The site on CinA poses a mixed problem. It is a helical surface with an exposed loop and strand edge beside it, and small apolar patches of valine, leucine and isoleucine lie among lysines, acids and asparagines. A binder has to cover the greasy spots without stranding the charges around them. The target is the competence/damage-inducible protein CinA from Candidatus Hepatoplasma crinochetorum, possibly one domain of it. The binder is a small three-helix protein that meets it mainly through its first and third helices.

Target sequence: MKLNEKTIKEIIKKLLKQKLTISFAESITGGSAAFSFVSFSGASNYFNSSIVAYTNQQKNKLLNVNPDTLFKYGPVSKEVANEMAVNLKLKTTSNICISFTGNAGPIIPENEEFGLTYITIIIDDNLYNFKFISNKKERSEIIIDTLNFAFLNLNNKLK

Starting binder: HIERIRKLLSRLMLQFRDDDDDDDEDDDDAIQEIREELEELKEEIEDDEKGKETIRIISVVNILLKLADQDLEERAEARSRRRKSDDDQ

Backbone model:
Amino acid sequence: MKLNEKTIKEIIKKLLKQKLTISFAESITGGSAAFSFVSFSGASNYFNSSIVAYTNQQKNKLLNVNPDTLFKYGPVSKEVANEMAVNLKLKTTSNICISFTGNAGPIIPENEEFGLTYITIIIDDNLYNFKFISNKKERSEIIIDTLNFAFLNLNNKLK
Amino acid sequence: HIERIRKLLSRLMLQFRDDDDDDDEDDDDAIQEIREELEELKEEIEDDEKGKETIRIISVVNILLKLADQDLEERAEARSRRRKSDDDQ
Repeated sequence: MKLNEKTIKEIIKKLLKQKLTISFAESITGGSAAFSFVSFSGASNYFNSSIVAYTNQQKNKLLNVNPDTLFKYGPVSKEVANEMAVNLKLKTTSNICISFTGNAGPIIPENEEFGLTYITIIIDDNLYNFKFISNKKERSEIIIDTLNFAFLNLNNKLK
Repeated sequence: HIERIRKLLSRLMLQFRDDDDDDDEDDDDAIQEIREELEELKEEIEDDEKGKETIRIISVVNILLKLADQDLEERAEARSRRRKSDDDQ
């Protein structure tokens, strides 16, 4: 499974035209959201930052996710994805902030599914929540599938 | 203002109900208090000097207000579905 480069290029074109920048708060994606956008020349014109907060402790330290939220809902939750994205926006000047938190491990807590990722997309003053379950089996394919889903939805919301 | 925004964000996230809890209009009061604090914070920020940081912080406050409104709307819709189901029995 491959990244949908056509969708990413369409997003980049829209970002450049509107002078918008994008940042990511990554967990399961491990930096691959950032890679998807920096793989094209001129990335400093539209890409600002990515923070990879893989563990619960680092979600708190790097993205100020509240430990009580992590305890109550677990790391793979809409609430944690929202705190990741909003705190990223507080840390950066980006118009677009996207968070990813998901589960691709062999141990799945109750009420979580293999390949589940919560995604929060912020575009200026608007926040959108997504719950995505990849049907892929390999971790790398789940990550790519999840990125393609998020970028398709971002592209559809951009003017 | 950033610390106050983070506290309000977390308070709002922690007010989201467990799936099994009954909706109660008294629980809406906690979300309304958060909403009122966000409106007050927005006015305080707007009274300060305008700038890029002020615009960004107001943008976050607007996001939180919309999240609070969405949560209240979802609660109201859940109550309406329960009343409709009861009437059909």

Structures and outcomes here are computed, not measured: each effect comes from comparing how a structure prediction model scores the interfaces. Every candidate is built on the baseline, the best design so far, and its replacements are kept only if it is predicted to beat that baseline.

The first candidate combines R6I and R56T. On the binder's first helix, Arg6 hydrogen-bonds to the target's Asn64 and Asn87, packs against Asn64 and sits near the like-charged Lys91. On the third helix, Arg56 hydrogen-bonds to the backbone of Leu90. Together, R6I and R56T are predicted to leave the binder a stronger binder. Ile6 keeps the packing on Asn64, Thr56 now rests on Lys89 and Thr93, and the binder's Lys52 and Val60 gain contacts with Thr93 and Val86. Relief from the repulsion near Lys91 may contribute, though the two replacements are not separated. Both join the baseline.

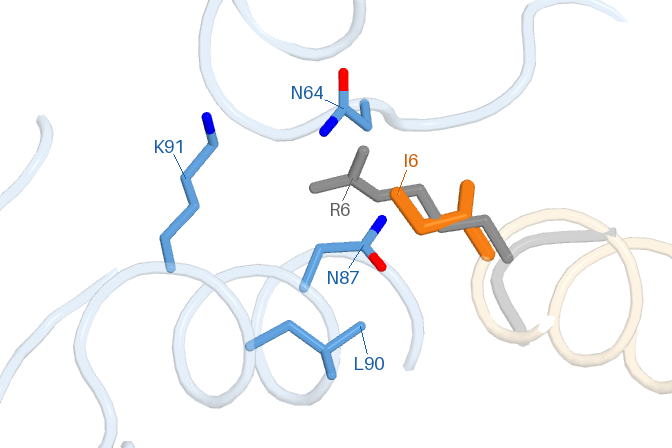
R6I, with the old side chain in gray, the new one in orange and the target's Asn64, Asn87, Leu90 and Lys91 in blue. The close-ups each come from a single predicted structure, whose polar contacts are dashed; a bond that most other predictions lack is treated as absent in the text.

The next candidate carries L14F and E53K. Leu14, on the first helix, packs on Asp68 and Lys72 and makes a backbone hydrogen bond to Lys72; Glu53, on the third, only grazes Thr93. Binding-wise, the L14F and E53K variant is predicted to be badly impaired. Phe14 keeps the packing and backbone bond to Lys72 and adds a backbone bond to Tyr73, but no longer packs on Asp68. Lys53 has no steady contact. The larger ring may suit this spot poorly, but E53K could share the blame.

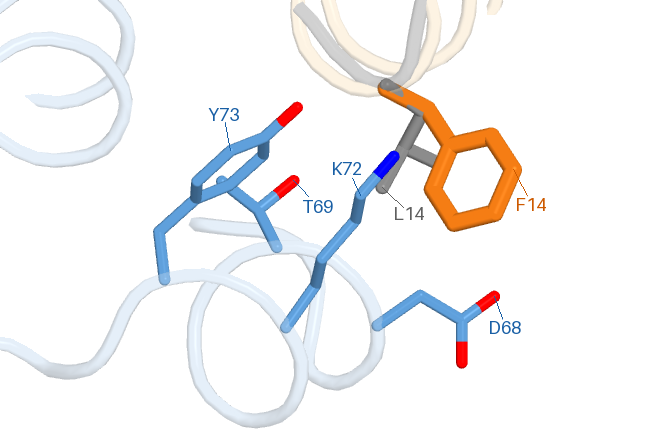
L14F beside the target's Asp68, Thr69, Lys72 and Tyr73.

L9Y and E53D come next. Leu9 sits mid-helix and packs on Glu83 and Val86, while Glu53 again has only its light touch on Thr93. Predicted binding to the target is what is examined for the L9Y and E53D variant, and the result is a large loss relative to the baseline. Tyr9 actually adds contacts: hydrogen bonds to the backbone of Asn82 and Glu83, and packing on Asn82. Meanwhile Ile6 comes away from Asn64, Met13 from Asn82 and Phe16 from Lys78. The bulkier side chain probably disturbs its neighbors; Asp53 still just grazes Thr93.

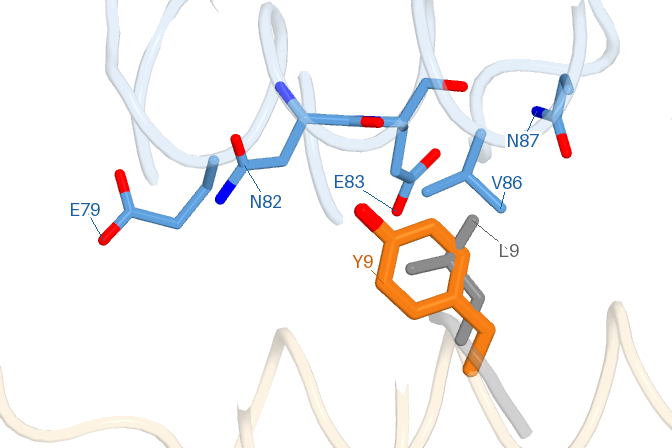
L9Y beside the target's Glu79, Asn82, Glu83, Val86 and Asn87.

Four replacements follow: D18I, E43A, I57Q and V60A. Asp18, in the loop after the first helix, lightly touches Lys72 and Tyr73. Glu43, on the second helix, and Ile57, on the third, have no steady contact, and Val60 packs on Val86, Lys89 and Leu90. Predicted affinity after D18I, E43A, I57Q and V60A stands above that of the baseline. Ile18 packs on Lys72 and Tyr73, Ala60 keeps Lys89 and Leu90 but not Val86, and Gln57 brushes Leu90. Elsewhere Ile2 reaches Leu90, Ile6 adds Asn87 and Ser59 hydrogen-bonds to Lys89. Apolar contact between Ile18 and the Tyr73 ring is a plausible help, but the credit is shared. All four enter the baseline.

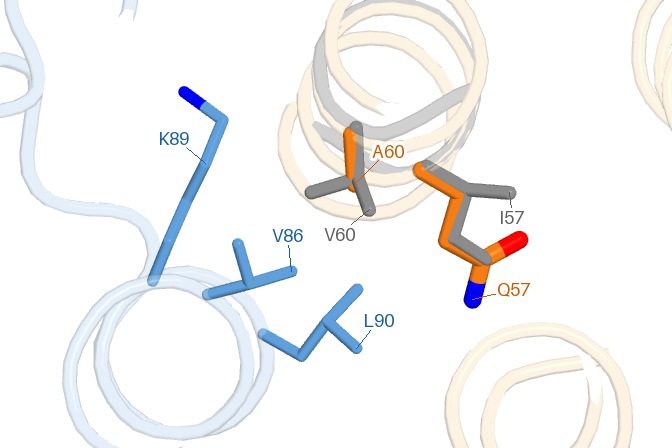
V60A and I57Q beside the target's Val86, Lys89 and Leu90.

I5H and I6V alter neighboring positions on the first helix. Ile5 packs on Leu90, and Ile6 on Asn64 and Asn87. I5H with I6V: a worse binder, by prediction. His5 still packs on Leu90, while the shorter Val6 keeps Asn64 but not Asn87, and Ala60 loses Lys89. A more polar ring against Leu90 and a smaller side chain at position 6 may both cost something.

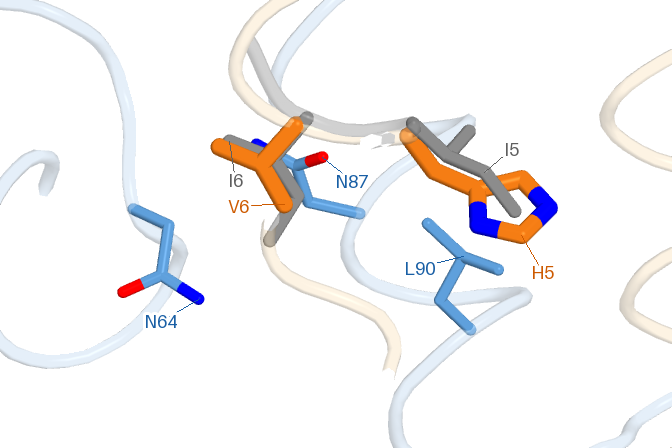
I6V and I5H beside the target's Asn64, Asn87 and Leu90.

Another candidate returns to the third helix with Q57M and A60K, where Gln57 brushes Leu90 and Ala60 packs on Lys89 and Leu90. Q57M and A60K are predicted to leave the binder a much weaker binder. The model does not settle on a trustworthy placement for either new side chain, so contacts cannot explain the drop. A lysine at position 60 would probably be unwelcome so near Lys89, which carries the same charge.

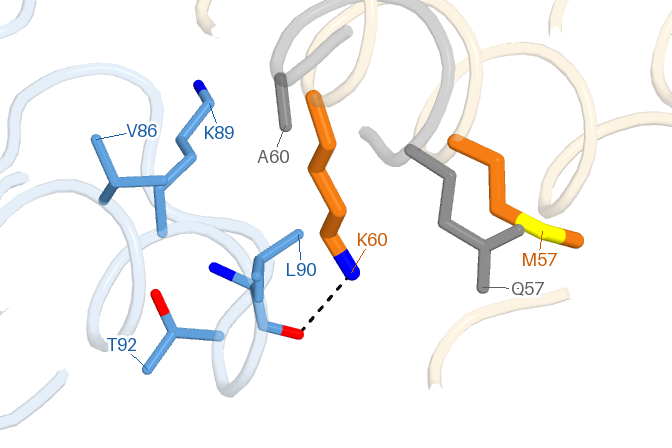
A60K and Q57M beside the target's Val86, Lys89, Leu90 and Thr92.

I6L, L9T, M13F and K52E are tried together. Ile6 packs on Asn64 and Asn87, and Leu9 on Glu83 and Val86. Met13 packs on Glu79, Asn82 and Glu83 with a backbone hydrogen bond to Tyr73, and Lys52 packs on Thr93. Binding-wise, the I6L, L9T, M13F and K52E variant is predicted to be impaired. Leu6 adds Leu90, and Glu52 adds a hydrogen bond to Thr93. Thr9, however, merely skims the helix, Phe13 gives up Glu79, and Ile2 leaves Leu90. Less apolar cover around Val86 is one likely cost, among four entangled changes.

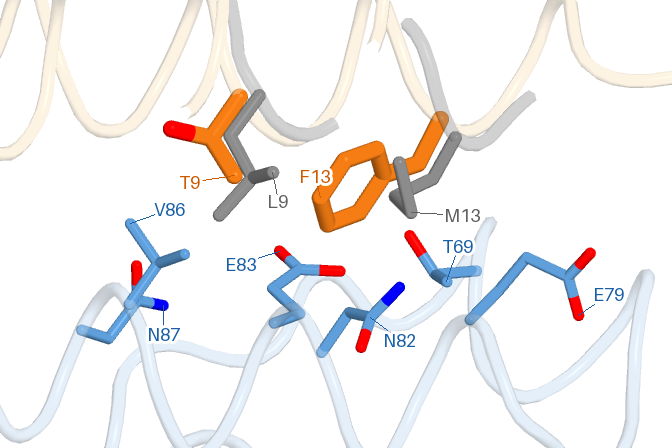
M13F and L9T beside the target's Thr69, Glu79, Asn82, Glu83, Val86 and Asn87.

D48E and I63A pair a loop position that has no steady contact with a third-helix isoleucine that packs on Lys89, Ile122, Asp125 and Leu127. Predicted binding to the target is what is examined for the D48E and I63A variant, and the result is approximate parity with the baseline. Ala63 retains only faint contact with Asp125 and Leu127, and Glu48 still has none. Ser59 gains a hydrogen bond to the backbone of Asp125 as Lys66 loses its own. That exchange may offset part of the lost packing, but the contacts do not fully explain the result.

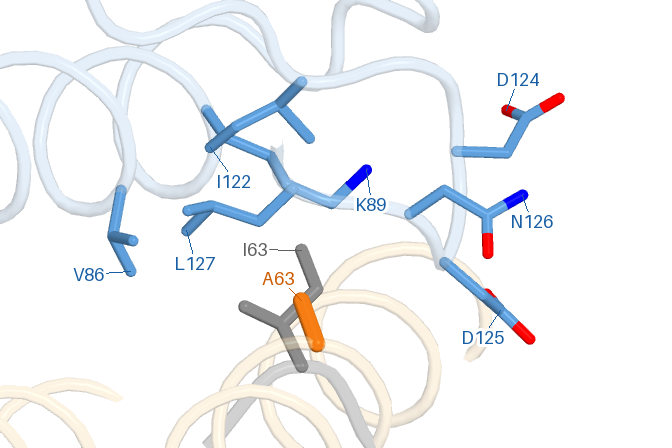
I63A beside the target's Val86, Lys89, Ile122, Asp124, Asp125, Asn126 and Leu127.

S10G and R82G both install glycine. Ser10, on the first helix, packs on Asn66 and hydrogen-bonds to Glu83; Arg82, far along the third, has no steady contact. Predicted affinity after S10G and R82G stands roughly level with that of the baseline. Gly10 makes only slight contact with Asn66, Thr69 and Glu83, and Ala60 drops its packing on Lys89. The serine's hydrogen bond therefore seems to matter little here.

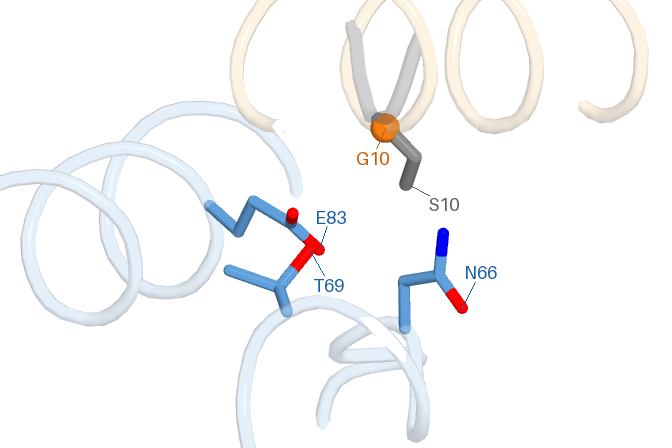
S10G beside the target's Asn66, Thr69 and Glu83.

M13F, L14D, F16L and K52M change three positions near Tyr73 and one near Thr93. Met13 and Leu14 have the contacts already described. Phe16, in the loop, packs on Lys78 and Glu79 and makes a backbone hydrogen bond to Tyr73, and Lys52 packs on Thr93. M13F, L14D, F16L and K52M: a far worse binder, by prediction. Asp14 forms a salt bridge with Lys72 and a hydrogen bond to Tyr73, yet Phe13 loses Tyr73 and Glu79, and Leu16 touches nothing steadily. Met52 stays on Thr93. Ile2, Ile6 and Ile18 also shed contacts. The new salt bridge apparently does not repay the lost packing.

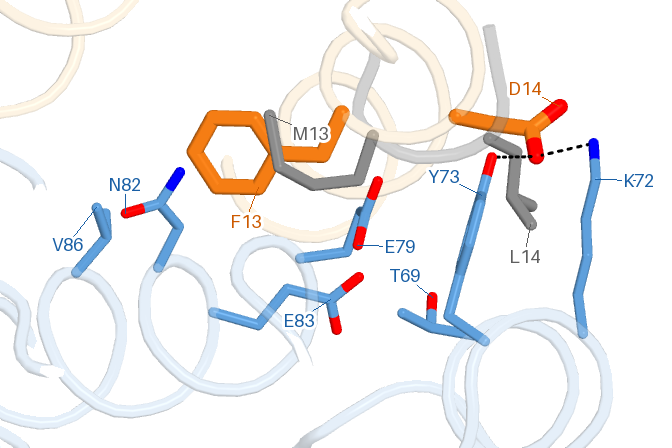
M13F and L14D beside the target's Thr69, Lys72, Tyr73, Glu79, Asn82, Glu83 and Val86.

I6T, S10N, L14E and Q15M run along the first helix. Ile6, Ser10 and Leu14 hold their baseline contacts, and Gln15 grazes Tyr73. I6T, S10N, L14E and Q15M are predicted to leave the binder a weaker binder. Thr6 hydrogen-bonds to Asn87, Asn10 keeps only Asn66, and Met15 has no steady contact. Glu14 makes backbone bonds to Lys72 and Tyr73 but lies close to Asp68, and that like charge is probably unfavorable. Arg17 gains Tyr73 and a salt bridge with Glu79, while Ile18 loses both its contacts and Phe16 its backbone bond.

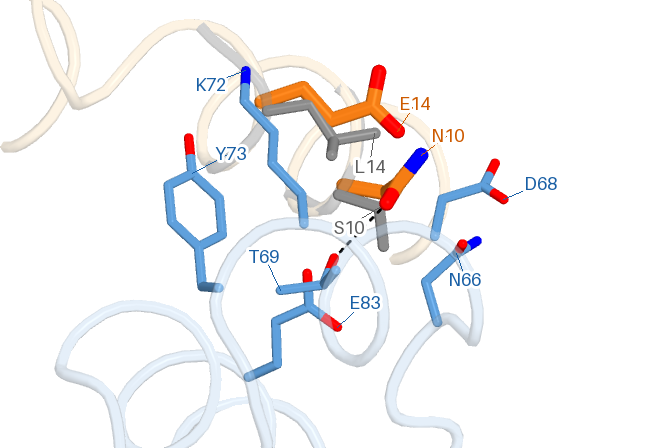
L14E and S10N beside the target's Asn66, Asp68, Thr69, Lys72, Tyr73 and Glu83.

L9A and R17G revisit Leu9, packed on Glu83 and Val86, and add loop residue Arg17, which has no steady contact in the baseline. Binding-wise, the L9A and R17G variant is predicted to be essentially unchanged. Ala9 touches nothing steadily, Gly17 brushes Tyr73, Phe16 leaves Lys78 and Ile18 leaves Lys72 and Tyr73. So much lost contact would suggest a penalty, and the contacts do not say why none appears.

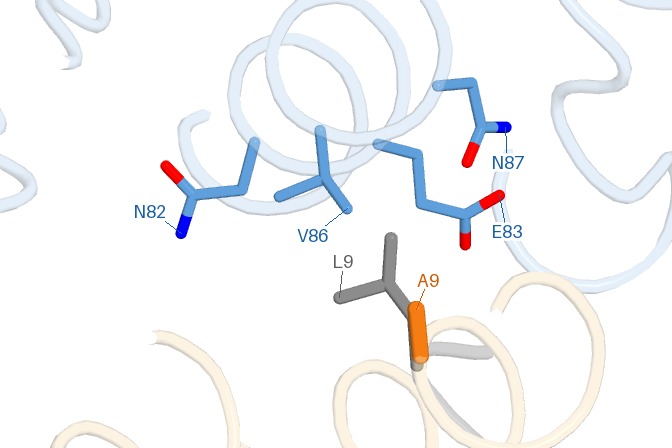
L9A beside the target's Asn82, Glu83, Val86 and Asn87.

F16A and L67M trim the loop aromatic, which packs on Lys78 and Glu79, and replace a third-helix leucine that packs on Leu127. Predicted binding to the target is what is examined for the F16A and L67M variant, and the result is near parity with the baseline. Ala16 keeps the backbone hydrogen bond to Tyr73 and packs on Tyr73 and Glu79, while Met67 shifts from Leu127 to Asn82. Leu14 gains a backbone bond to Tyr73. Since position 16 bonds to Tyr73 through its backbone, the ring is probably not essential.

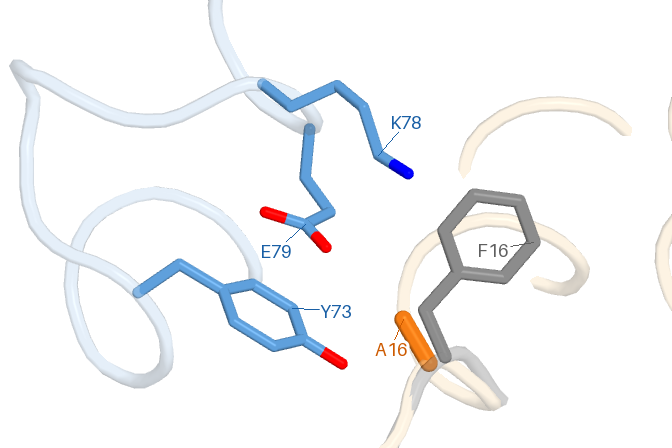
F16A beside the target's Tyr73, Lys78 and Glu79.

N62V and K66R sit on the third helix, facing the target's acidic loop. Asn62 hydrogen-bonds to Asp125; Lys66 hydrogen-bonds to the backbone of Asp125 and to Asn126. Predicted affinity after N62V and K66R stands far below that of the baseline. Arg66 reproduces both of the lysine's bonds, but Val62 only grazes Asp125, and the whole binder shifts. Lys42 forms a salt bridge with Asp125 and Leu67 packs on Asn82, while Ile2 and Ile5 leave Leu90 and Ile6 leaves Asn64. An apolar valine cannot replace the amide's hydrogen bond, a likely part of the problem.

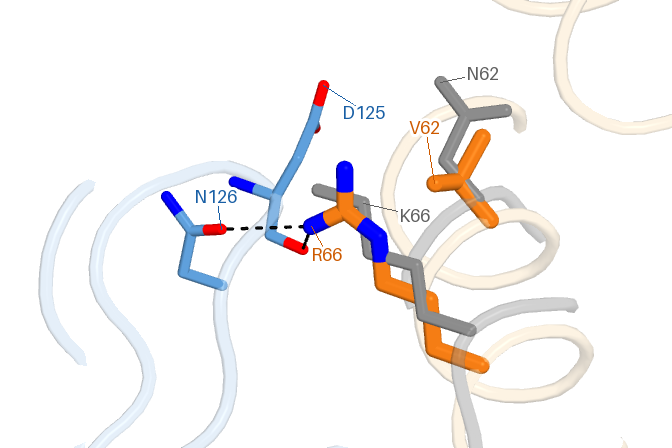
K66R and N62V beside the target's Asp125 and Asn126.

R17G and D48E concern two loop residues, neither with a steady contact. R17G with D48E: no real change in binding, by prediction. The new residues also touch nothing steadily, though Ile18 again parts from Lys72 and Tyr73. Neither original side chain was engaged, which fits the flat result.

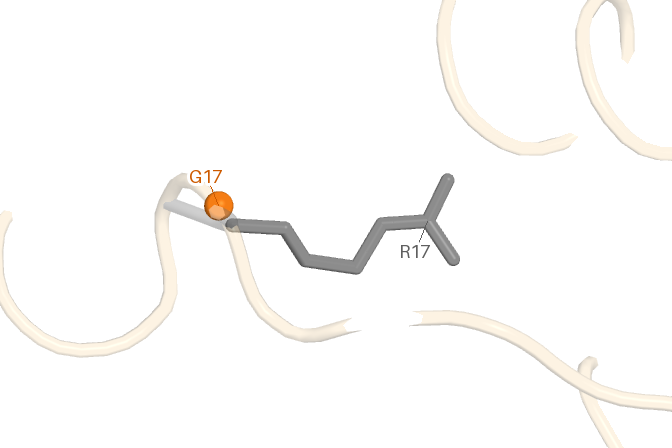
R17G, at a position with no target residue close enough to be drawn.

F16R, E53D, A60L and K66R span both binding helices and the loop. Phe16, Ala60 and Lys66 have their baseline contacts, and Glu53 grazes Thr93. F16R, E53D, A60L and K66R are predicted to leave the binder a much weaker binder. None of the four new side chains gets a reliable placement, so the contacts offer no explanation. Arg16 would bring positive charge toward Lys78, one possible difficulty among several.

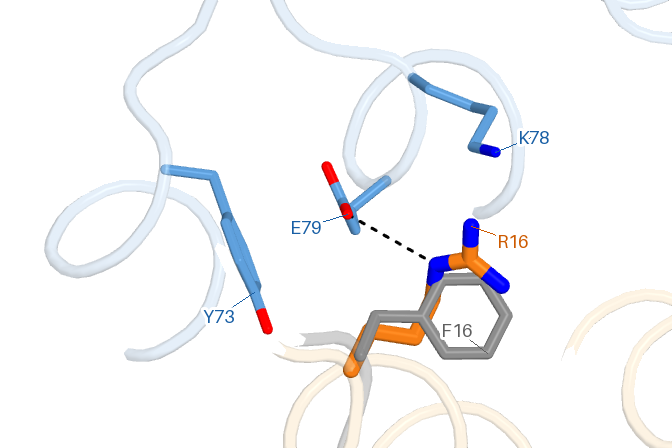
F16R beside the target's Tyr73, Lys78 and Glu79.

K52N, Q57V, S59L and K66V rework the third helix. Lys52 packs on Thr93 and Gln57 brushes Leu90. Ser59 hydrogen-bonds to Lys89, Asp125 and the backbone of Asp124, and Lys66 bonds to Asn126 and the backbone of Asp125. Binding-wise, the K52N, Q57V, S59L and K66V variant is predicted to be severely impaired. Leu59 packs on Lys89, Asp124 and Asp125 but makes no hydrogen bonds, Asn52 and Val66 have no steady contact, and Val57 still brushes Leu90. Replacing polar side chains with apolar ones beside these acids probably leaves the acids poorly satisfied.

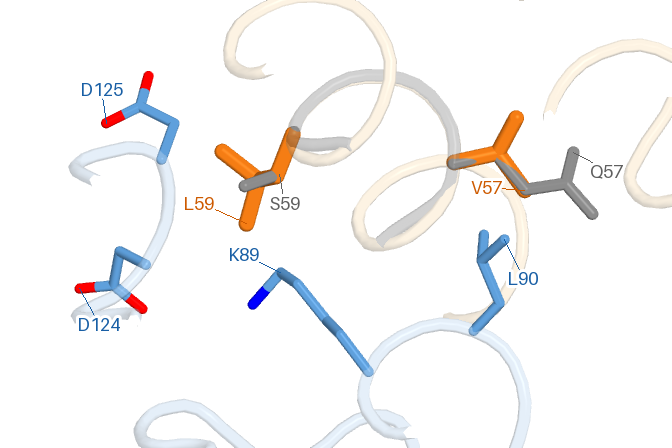
S59L and Q57V beside the target's Lys89, Leu90, Asp124 and Asp125.

The overall best is therefore the baseline set by D18I, E43A, I57Q and V60A on top of R6I and R56T, and it is predicted to bind better than the starting design.

Best design: HIERIIKLLSRLMLQFRIDDDDDDEDDDDAIQEIREELEELKAEIEDDEKGKETITQISAVNILLKLADQDLEERAEARSRRRKSDDDQ

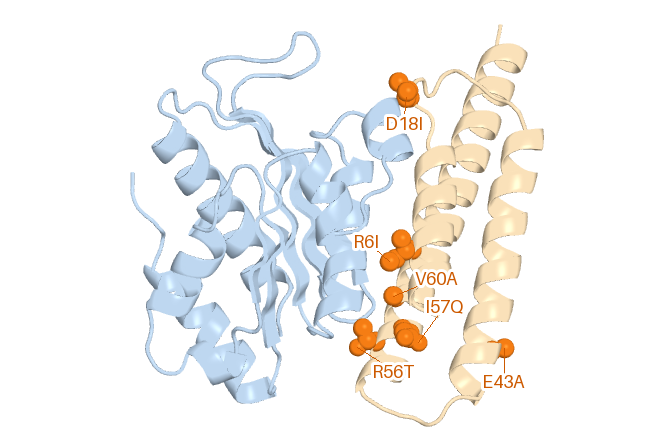
The whole complex, with the target in pale blue, the binder in pale orange and the side chains that differ from the start as orange spheres.

Taken together, the predictions favor a binder with two distinct faces. The first helix supplies apolar side chains of moderate size. Isoleucine at 2 and 5 covers Leu90, and isoleucine at 6 lies over Asn64 and Asn87; valine, leucine and threonine at 6 all appear in weaker combinations. Leucine at 14 is the safest choice beside Asp68 and Lys72, since phenylalanine, aspartate and glutamate each come with a loss. Methionine at 13 is likewise preferable to phenylalanine. At 9, leucine or even alanine is acceptable, but tyrosine looks too large.

The third helix needs polar groups for the acidic loop: serine at 59, asparagine at 62 and lysine at 66, all reaching Asp125. Arginine at 66 can copy the lysine's bonds, but both of its appearances come with large losses and other changes, so its own effect is unknown. Alanine at 60 suits the space by Lys89 and Leu90, where lysine and leucine both feature in poor candidates.

Other positions are forgiving. Glycine at 10 or 17, and alanine at 16 or 63, are tolerated in the pairs tried, so a visible contact is not always a necessary one. Isoleucine at 18 arrives with a gain, yet its contacts can vanish without a predicted penalty. What to avoid is extra bulk against the helical surface, positive charge near Lys89, negative charge near Asp68, and greasy side chains where Asp124 and Asp125 call for hydrogen bonds. Because every candidate combines replacements, these are leanings to test one at a time, not settled rules.